Q: How does an antibody grip a surface where greasy side chains lie among charges and exposed backbone?

A: It has to cover the nonpolar parts while giving buried polar groups partners to replace water. The target here is a Bacillaceae protein annotated as group-specific protein. Every structure and binding verdict that follows is computed, and none is measured.

Q: The target sequence is: MKFYVASSFKNIPMVRAVTESLRAAGHRLTYDWTQNERASTAKDLERIGQDEKRAILEADVVIVLLPGGKGTHVELGIALAWEKSIYLYSKVPLSLNDSTTFYHLPEIRHITGGLDEFLLLINNHYTYQEASYEQH

The starting antibody Fv is: VH: EVKLLESGPGLVAPSESLSITCTISGFSFDRHAISWIRQPPGKGLEWLGVILGNKYAAFNSLFKSRLSITRDNSKSQVFLEMDSLQTDDTAMYYCAKLVLTTEGNYWGQGTSVTVSS VL: EIVMTQSPKFMSTSIGDRVNITCKATQNIKKDLTWYQQKPGQSPQALIFLASKRHTGVPARFTGSGSGTDFTLTINNVKSEDLADYFCLQQSSVSFTFGSGTKLEIK

The two are predicted to dock like this:
């Protein structure tokens, strides 16, 4: 499957660990925003935003790693509107004060606990797309 | 054509160990999760565990202390080992590729294991 | 561990009837449920994935419904080839759990 990872820049190590694990299982990242330098111009922000929007549209699965930032929650909203499969991960259970109404929508798979268990769950849900099934 | 084929000992004495091999063809073996399931005669299905392509494994907690699941990607094989067998471990043992979100669920035909003296 | 309570355990029905088989989960599993058919002497075959989506080749008379904790497999216009055991599988946790099964017999 094709996947996109939404999180804050403070979570880049976790984003890369998730990405590496899913790539090792044969899944394809639609856009690696962790390789971007901090944007310094409005034009850079526009380009990055267009790339992120396109990457979410292309994805089969959107993975949200909490805690997130402003951009993370925009990406969650885009994924919800386009009816993507959404996995929302947090290391510990969230209090009501730390969550938004959108986290509680029935279409969101909210997972708390160990990251290894979260990755095992995703790999149990999705299979590698064989080369005979590729659409290029 | 995707195929999964179990091969096991057939008969095992009580307190001995079980070893079953699942041989897989028809897809990129090293990228797929493989589950083990058993079915006692006339009874339901019991999920035993799973091994990922990266060799990370998880087990049903009821069996965890007795189970080992390993894989040899070069031979397209997954191995189930179970210790301390008793007569209630008599069952048909299956390997399977289980998928939630798409089609592509494949089961082997199973191998019968009888635990008897 | 998520326990799946399946009912009925046994059902005898007539050709043309409508049959409902239920699974209840001890926790919210969203739609992370697969229905299986196991004909005598065969391995299980998946009928329904994600609670309600039919696999290719599965007759339209098989339908799945429900979400959260309560799930139903409905067989409309039962046919003789539907003689089988039926199982649900929860796939919401890392440890999968099968329902206890329903044996369907045709009068």
């Amino acid at each position: 499957m094709k996947f996109y990872v939404a999180s804050s820049f403070k979570n880049i190590p976790m984003v890369r660990a998730v990405t590496e694990s899913l790539r090792a299982a044969g899944h394809r990242l639609t856009y690696d925003w962790t390789q971007n330098e901090r944007a310094s111009t409005a034009k850079d922000l526009e380009r990055i935003g267009q790339d992120e929007k396109r990457a979410i549209l292309e994805a089969d699965v959107v993975i949200v790693l909490l805690p997130g930032g402003k951009g993370t929650h925009v990406e969650l909203g885009i994924a919800l509107a386009w009816e993507k499969s959404i996995y929302l991960y947090s290391k510990v259970p969230l209090s009501l004060n730390d969550s938004t109404t959108f986290y509680h929508l029935p279409e969101i798979r909210h997972i708390t606990g160990g990251l290894d268990e979260f990755l095992l769950l995703i790999n149990n849900h999705y299979t590698y797309q064989e080369a005979s099934y590729e659409q290029h | 054509e995707v195929k999964l084929l179990e091969s096991g000992p057939g008969l095992v004495a009580p307190s001995e160990s079980l070893s079953i091999t699942c041989t897989i063809s028809g897809f990129s073996f090293d990228r797929h999760a493989i589950s083990w399931i058993r079915q006692p005669p006339g009874k339901g299905l019991e999920w035993l565990g799973v091994i990922l392509g990266n060799k990370y494994a998880a087990f049903n907690s009821l069996f965890k202390s007795r189970l080992s699941i390993t894989r040899d990607n070069s031979k397209s094989q997954v191995f189930l080992e179970m210790d301390s067998l008793q007569t209630d471990d008599t069952a048909m043992y299956y390997c399977a590729k289980l998928v939630l979100t798409t089609e592509g669920n494949y089961w082997g035909q199973g191998t019968s294991v009888t635990v008897s003296s | 561990e998520i326990v799946m309570t399946q009912s009925p355990k046994f059902m005898s029905t007539s050709i043309g009837d409508r049959v409902n088989i239920t699974c209840k989960a001890t926790q919210n599993i969203k739609k992370d449920l697969t229905w299986y058919q196991q004909k005598p002497g065969q391995s299980p075959q998946a009928l329904i994935f994600l609670a309600s989506k039919r696999h290719t080749g599965v007759p339209a008379r098989f339908t799945g419904s429900g979400s959260g904790t309560d799930f139903t497999l409905t067989i409309n216009n039962v046919k003789s080839e539907d003689l089988a055991d039926y199982f649900c599988l929860q796939q919401s946790s890392v440890s999968f759990t099968f329902g206890s099964g329903t044996k369907l017999e045709i009068k």

HC and LC mark its heavy and light chains, each numbered sequentially, and unmarked residues are the target's. Each step is compared with the template, the best design so far. Do HC serine 28 to leucine and HC histidine 32 to asparagine favour binding or disfavour it?

A: Neither, the prediction suggests, so the template stays. HC Leu28 touches Tyr128 and Glu130 without serine's hydrogen bonds to Glu130, and HC Asn32 loses histidine's bond to Thr127. These contacts don't explain the tie.

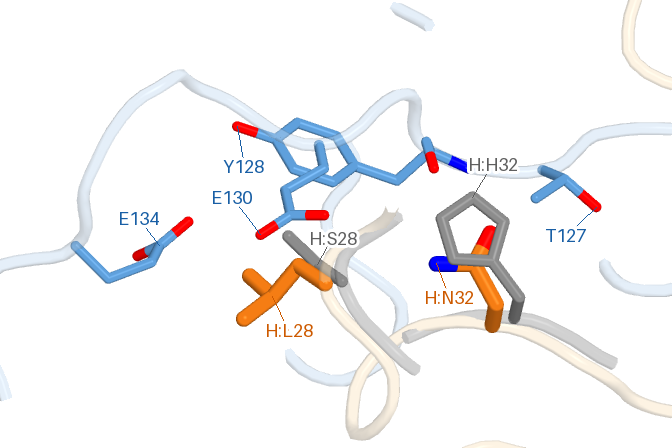
HC serine 28 to leucine and histidine 32 to asparagine near Thr127, Tyr128 and Glu130, with old side chains gray, new ones orange and target residues blue. The close-ups each come from a single predicted structure, whose polar contacts are dashed; the text follows the consensus of the predictions, so the two can differ.

Q: Should HC alanine 33 to lysine, HC valine 99 to proline and LC serine 92 to alanine weaken binding?

A: Yes, greatly, by prediction, and no reliable complex emerges. HC Val99 lay against Thr127. Proline may distort that loop, or lysine may crowd Asn123 and Asn124.

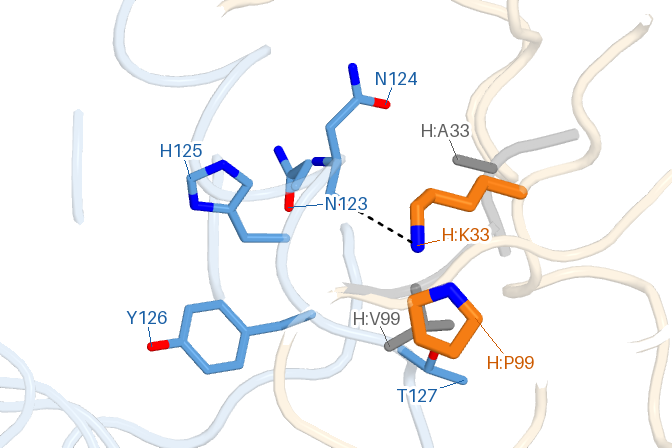
HC alanine 33 to lysine and valine 99 to proline near Asn123, Asn124 and Thr127.

Q: Is binding better with HC threonine 101 to methionine and LC lysine 30 to tyrosine?

A: Yes, it is predicted better, and this becomes the template. HC Met101 gives up one hydrogen bond to His125 but keeps the backbone pairing, and its longer, nonpolar side chain may suit the rings of His125 and Tyr126. LC Tyr30 leaves Pro106 for Ile108 and Arg109 and bonds to the His110 backbone. Either substitution could be responsible.

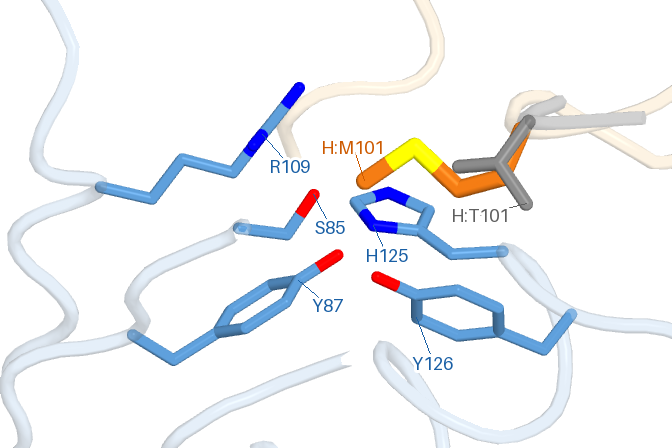
HC threonine 101 to methionine beside His125 and Tyr126.

Q: Do HC aspartate 30 to arginine, HC leucine 100 to aspartate and LC leucine 50 to asparagine help or hurt?

A: They hurt badly in the model, leaving no dependable pose. HC Leu100 covered His125 while the other two made little contact, so burying a charge there is the likeliest cost.

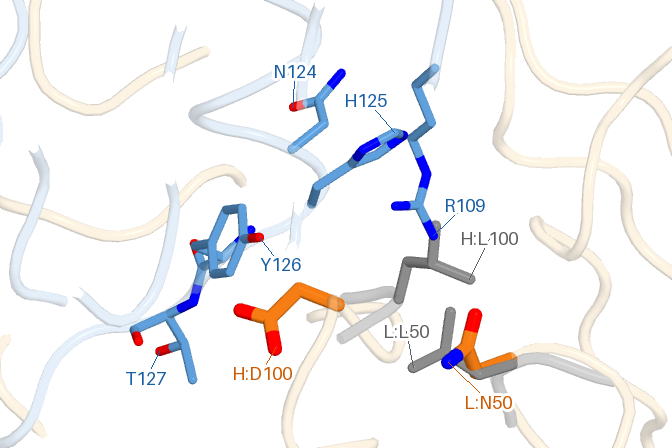
HC leucine 100 to aspartate and LC leucine 50 to asparagine near His125 and Arg109, laid onto the earlier pose.

Q: Should HC arginine 31 to proline, LC aspartate 32 to arginine and LC serine 92 to glutamate bind worse than the template?

A: Yes, far worse is predicted, with no trustworthy placement. LC Asp32 formed a salt bridge with Arg109, which another arginine would probably repel. Proline also removes the side chain that met Gly26 and Tyr128.

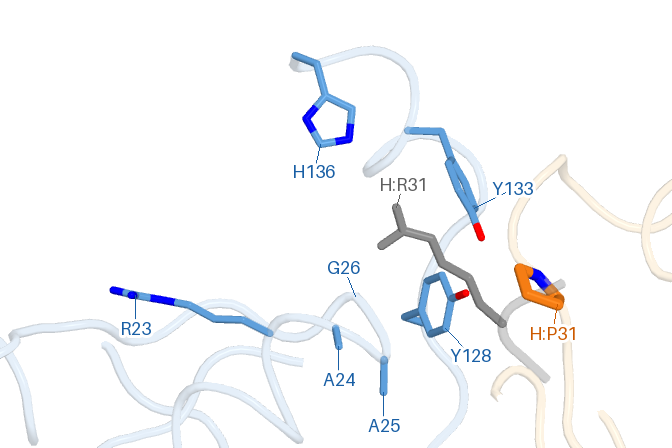
HC arginine 31 to proline near Gly26 and Tyr128, laid onto the earlier pose.

Q: Does binding improve with HC alanine 58 to proline and LC tyrosine 30 to phenylalanine?

A: No, it is expected to worsen. HC Pro58 gains contact with Leu120. LC Phe30 still meets Ile108 and Arg109, but lacking a hydroxyl it loses the bond to the His110 backbone, a plausible cost.

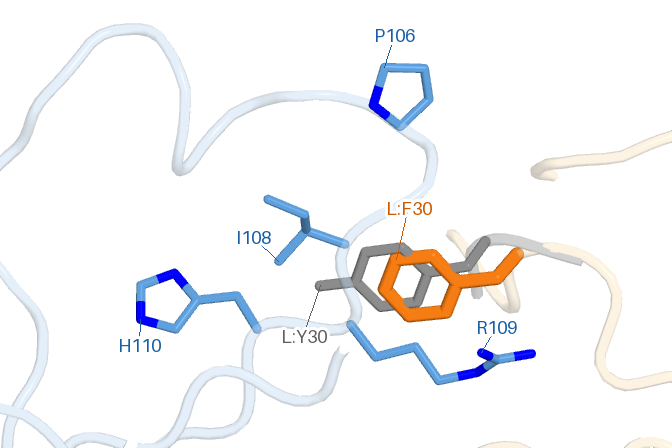
LC tyrosine 30 to phenylalanine beside Ile108, Arg109 and His110.

Q: Do HC glutamate 103 to histidine and LC aspartate 32 to glycine favour binding?

A: They strongly disfavour predicted binding, and the pose becomes uncertain. HC Glu103 had no steady contact, so suspicion falls on the lost salt bridge to Arg109.

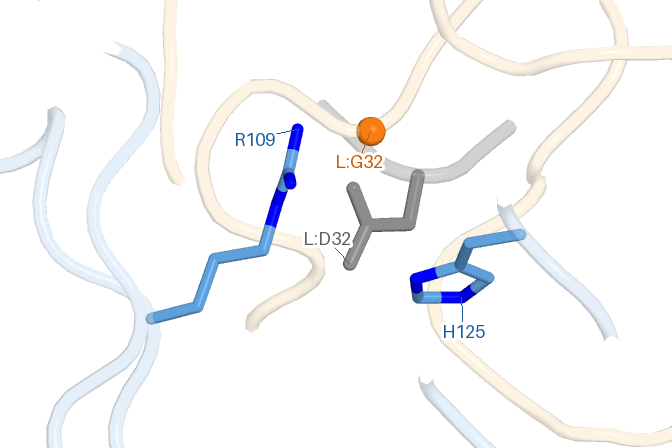
LC aspartate 32 to glycine near Arg109.

Q: Should HC aspartate 30 to lysine and HC arginine 31 to lysine weaken binding?

A: No, it is predicted about the same, and the template stays. HC position 30 still has no lasting contact, while HC Lys31 keeps Tyr128 and lets go of Gly26.

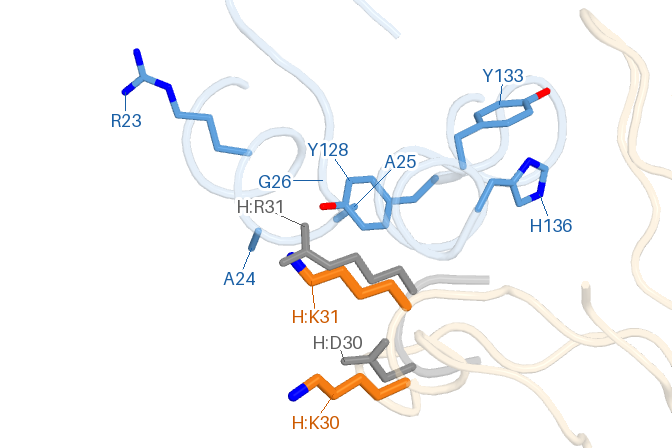
HC aspartate 30 to lysine and arginine 31 to lysine near Gly26 and Tyr128.

Q: Is binding better with HC leucine 100 to isoleucine and LC tyrosine 30 to leucine?

A: No, worse in the model. HC positions 100 and 101 both lose their backbone bonds to His125, perhaps because isoleucine branches so close to the main chain. LC Leu30 touches Pro106, Glu107 and Arg109 but cannot replace tyrosine's hydrogen bond.

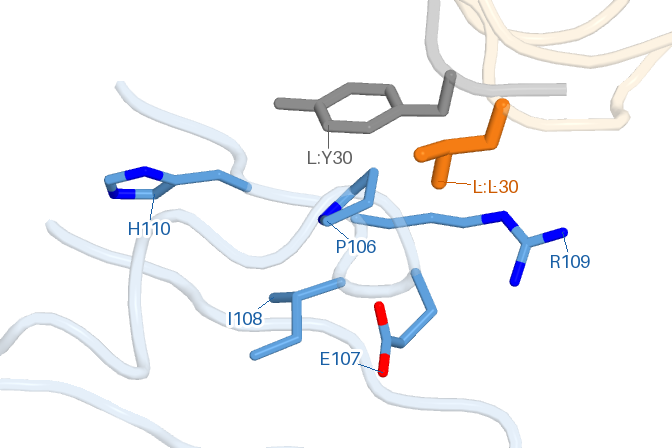
LC tyrosine 30 to leucine along Pro106 to His110.

Q: Do HC tyrosine 56 to phenylalanine, HC glycine 104 to aspartate and LC serine 92 to alanine help or hurt?

A: They help predicted binding and give a new template. Where tyrosine only grazed Asp116, HC Phe56 rests against Asp116 and Leu120, a helix face that may suit a plain ring. The other two make only light contacts. HC Val50 also reaches Leu120, and the HC Leu100 backbone now pairs with Asn124. The credit cannot be divided.

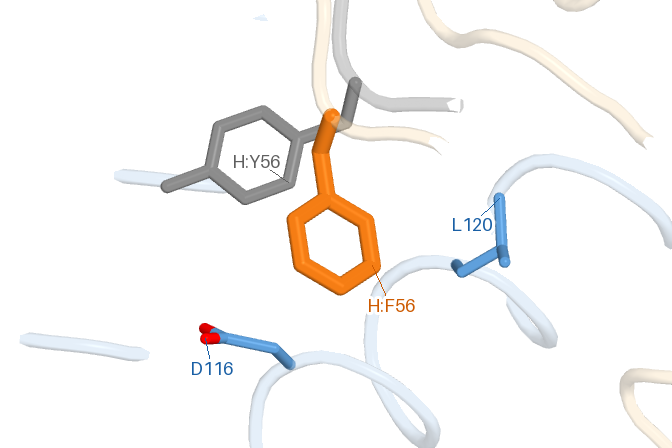
HC tyrosine 56 to phenylalanine beside Asp116 and Leu120.

Q: Should HC leucine 52 to threonine, LC tyrosine 30 to tryptophan and LC aspartate 32 to tryptophan bind worse?

A: Yes, the prediction is far worse, without a credible complex. Threonine offers Leu120 less nonpolar surface, Arg109 again loses its acidic partner, and two bulky rings may not fit.

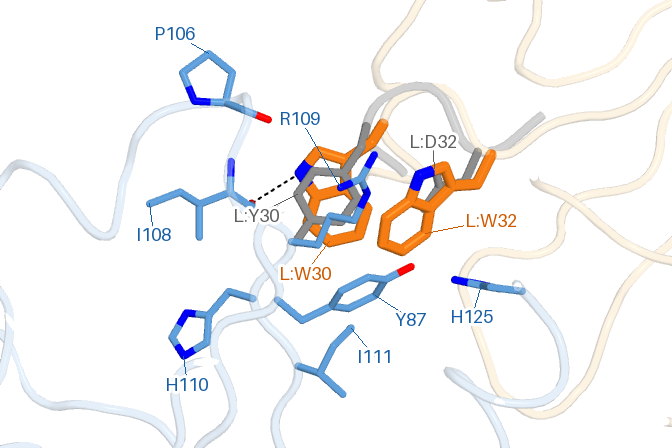
LC tyrosine 30 and aspartate 32, each to tryptophan, near Ile108 and Arg109.

Q: Does binding improve with HC leucine 98 to serine and HC leucine 100 to tyrosine?

A: No, it is computed to be worse. HC Ser98 gains a backbone bond to Thr127, but HC His32 loses its bond there. HC Tyr100 still touches His125 but drops the pairing with Asn124, suggesting that the larger ring shifts the loop.

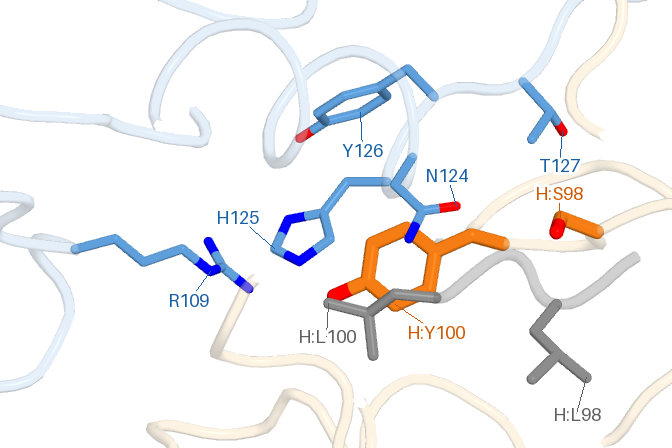
HC leucine 98 to serine and leucine 100 to tyrosine near Asn124, His125 and Thr127.

Q: Do HC serine 28 to leucine and HC arginine 31 to tyrosine favour binding?

A: They favour it in the prediction, and both are carried forward. HC Tyr31 lies against Ala24, Ala25 and Tyr128, where arginine met Gly26 and Tyr128. Those small alanines plausibly offer a nonpolar shelf for a ring. HC Leu28 reaches Tyr128 and Tyr133, where serine only brushed Glu130.

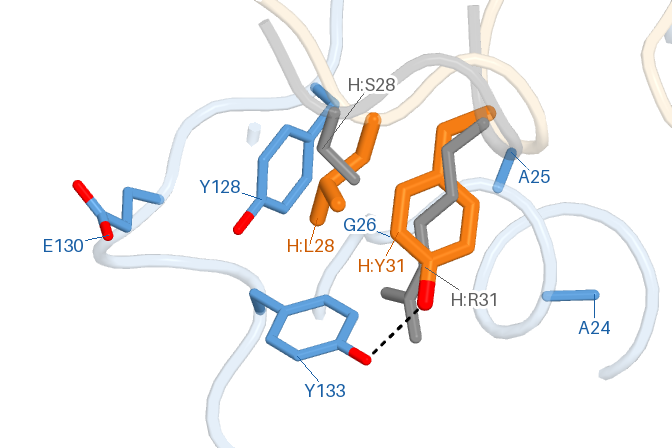
HC arginine 31 to tyrosine and serine 28 to leucine near Ala24, Ala25, Tyr128 and Tyr133.

Q: Should HC tyrosine 31 to valine, HC aspartate 104 to histidine and LC tyrosine 30 to glutamate weaken binding?

A: Yes, severely, according to the model, which finds no settled pose. Valine is probably too short to span Ala24 to Tyr128, glutamate cannot donate tyrosine's hydrogen bond, and histidine may disturb the contact with Thr127.

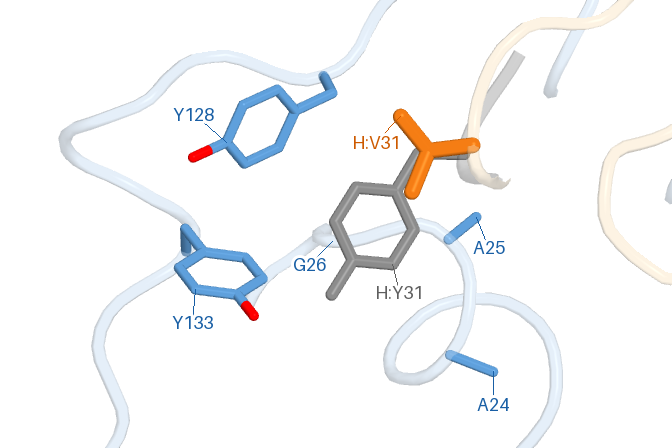
HC tyrosine 31 to valine near Ala24, Ala25 and Tyr128, laid onto the earlier pose.

Q: Is binding better with HC leucine 28 to arginine and LC tyrosine 30 to lysine?

A: Yes, it is predicted better, and both are kept. HC Arg28 gives up leucine's contacts, so those seem dispensable. The restored LC Lys30 stays against Arg109 and trades the bond to His110 for bonds to the backbone of Pro106 and Ile108, whose carbonyls should suit its amine. HC Asp104 also gains a bond to Gln129. Lysine touched only Pro106 at the start, so context appears to matter.

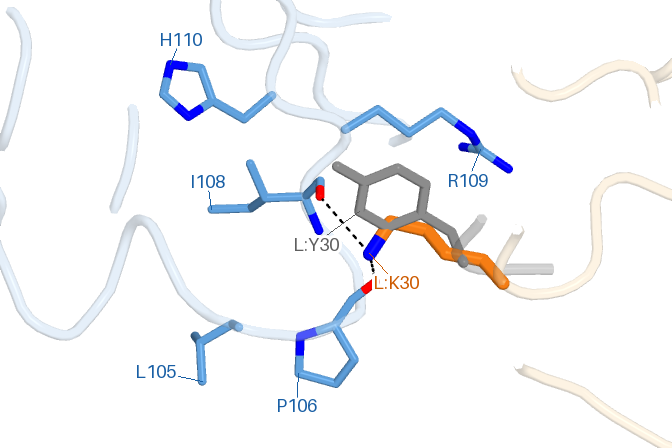
LC tyrosine 30 to lysine beside Pro106, Ile108 and Arg109.

Q: Do HC phenylalanine 56 to asparagine, HC leucine 100 to threonine and HC methionine 101 to aspartate help or hurt?

A: They hurt predicted binding greatly, and no convincing pose remains. Small polar groups replace the nonpolar cover on Leu120, His125 and Tyr126, probably weakening both patches at once.

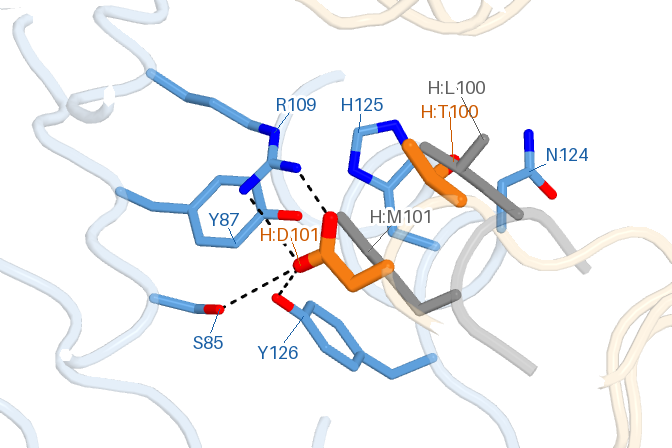
HC leucine 100 to threonine and methionine 101 to aspartate near His125 and Tyr126.

Q: Which design is best overall?

A: The one from step 15, predicted to bind far better than the start, with a confidently modelled interface. It gains HC Arg28, Tyr31, Phe56, Met101 and Asp104, and LC Ala92.

Its sequence is: VH: EVKLLESGPGLVAPSESLSITCTISGFRFDYHAISWIRQPPGKGLEWLGVILGNKFAAFNSLFKSRLSITRDNSKSQVFLEMDSLQTDDTAMYYCAKLVLMTEDNYWGQGTSVTVSS VL: EIVMTQSPKFMSTSIGDRVNITCKATQNIKKDLTWYQQKPGQSPQALIFLASKRHTGVPARFTGSGSGTDFTLTINNVKSEDLADYFCLQQASVSFTFGSGTKLEIK

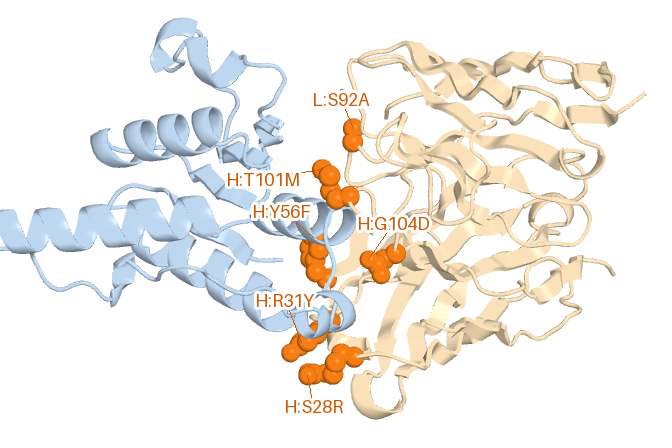
The final complex, target pale blue and binder pale orange, with side chains that differ from the start as orange spheres.

Q: What does this target want from a binder?

A: Substitutions came in groups, so each preference is an inference. The predictions favour HC Leu100 and Met101 covering His125 and Tyr126, with their backbones paired to Asn124 and His125. They favour nonpolar cover for the helix around Leu120, from HC Val50, Leu52 and Phe56 and LC Val94, and an aromatic ring at HC 31 across Ala24, Ala25 and Tyr128.

On the polar side, they favour LC Asp32 opposite Arg109, a hydrogen-bond donor such as lysine at LC 30, and HC Lys97 and Asp104 bonding to Thr127 and Gln129. HC 28 seems tolerant. They disfavour removing the LC 32 acid, replacing leucine at HC 100, putting a purely nonpolar or acidic side chain at LC 30, and setting small polar groups over the nonpolar patches.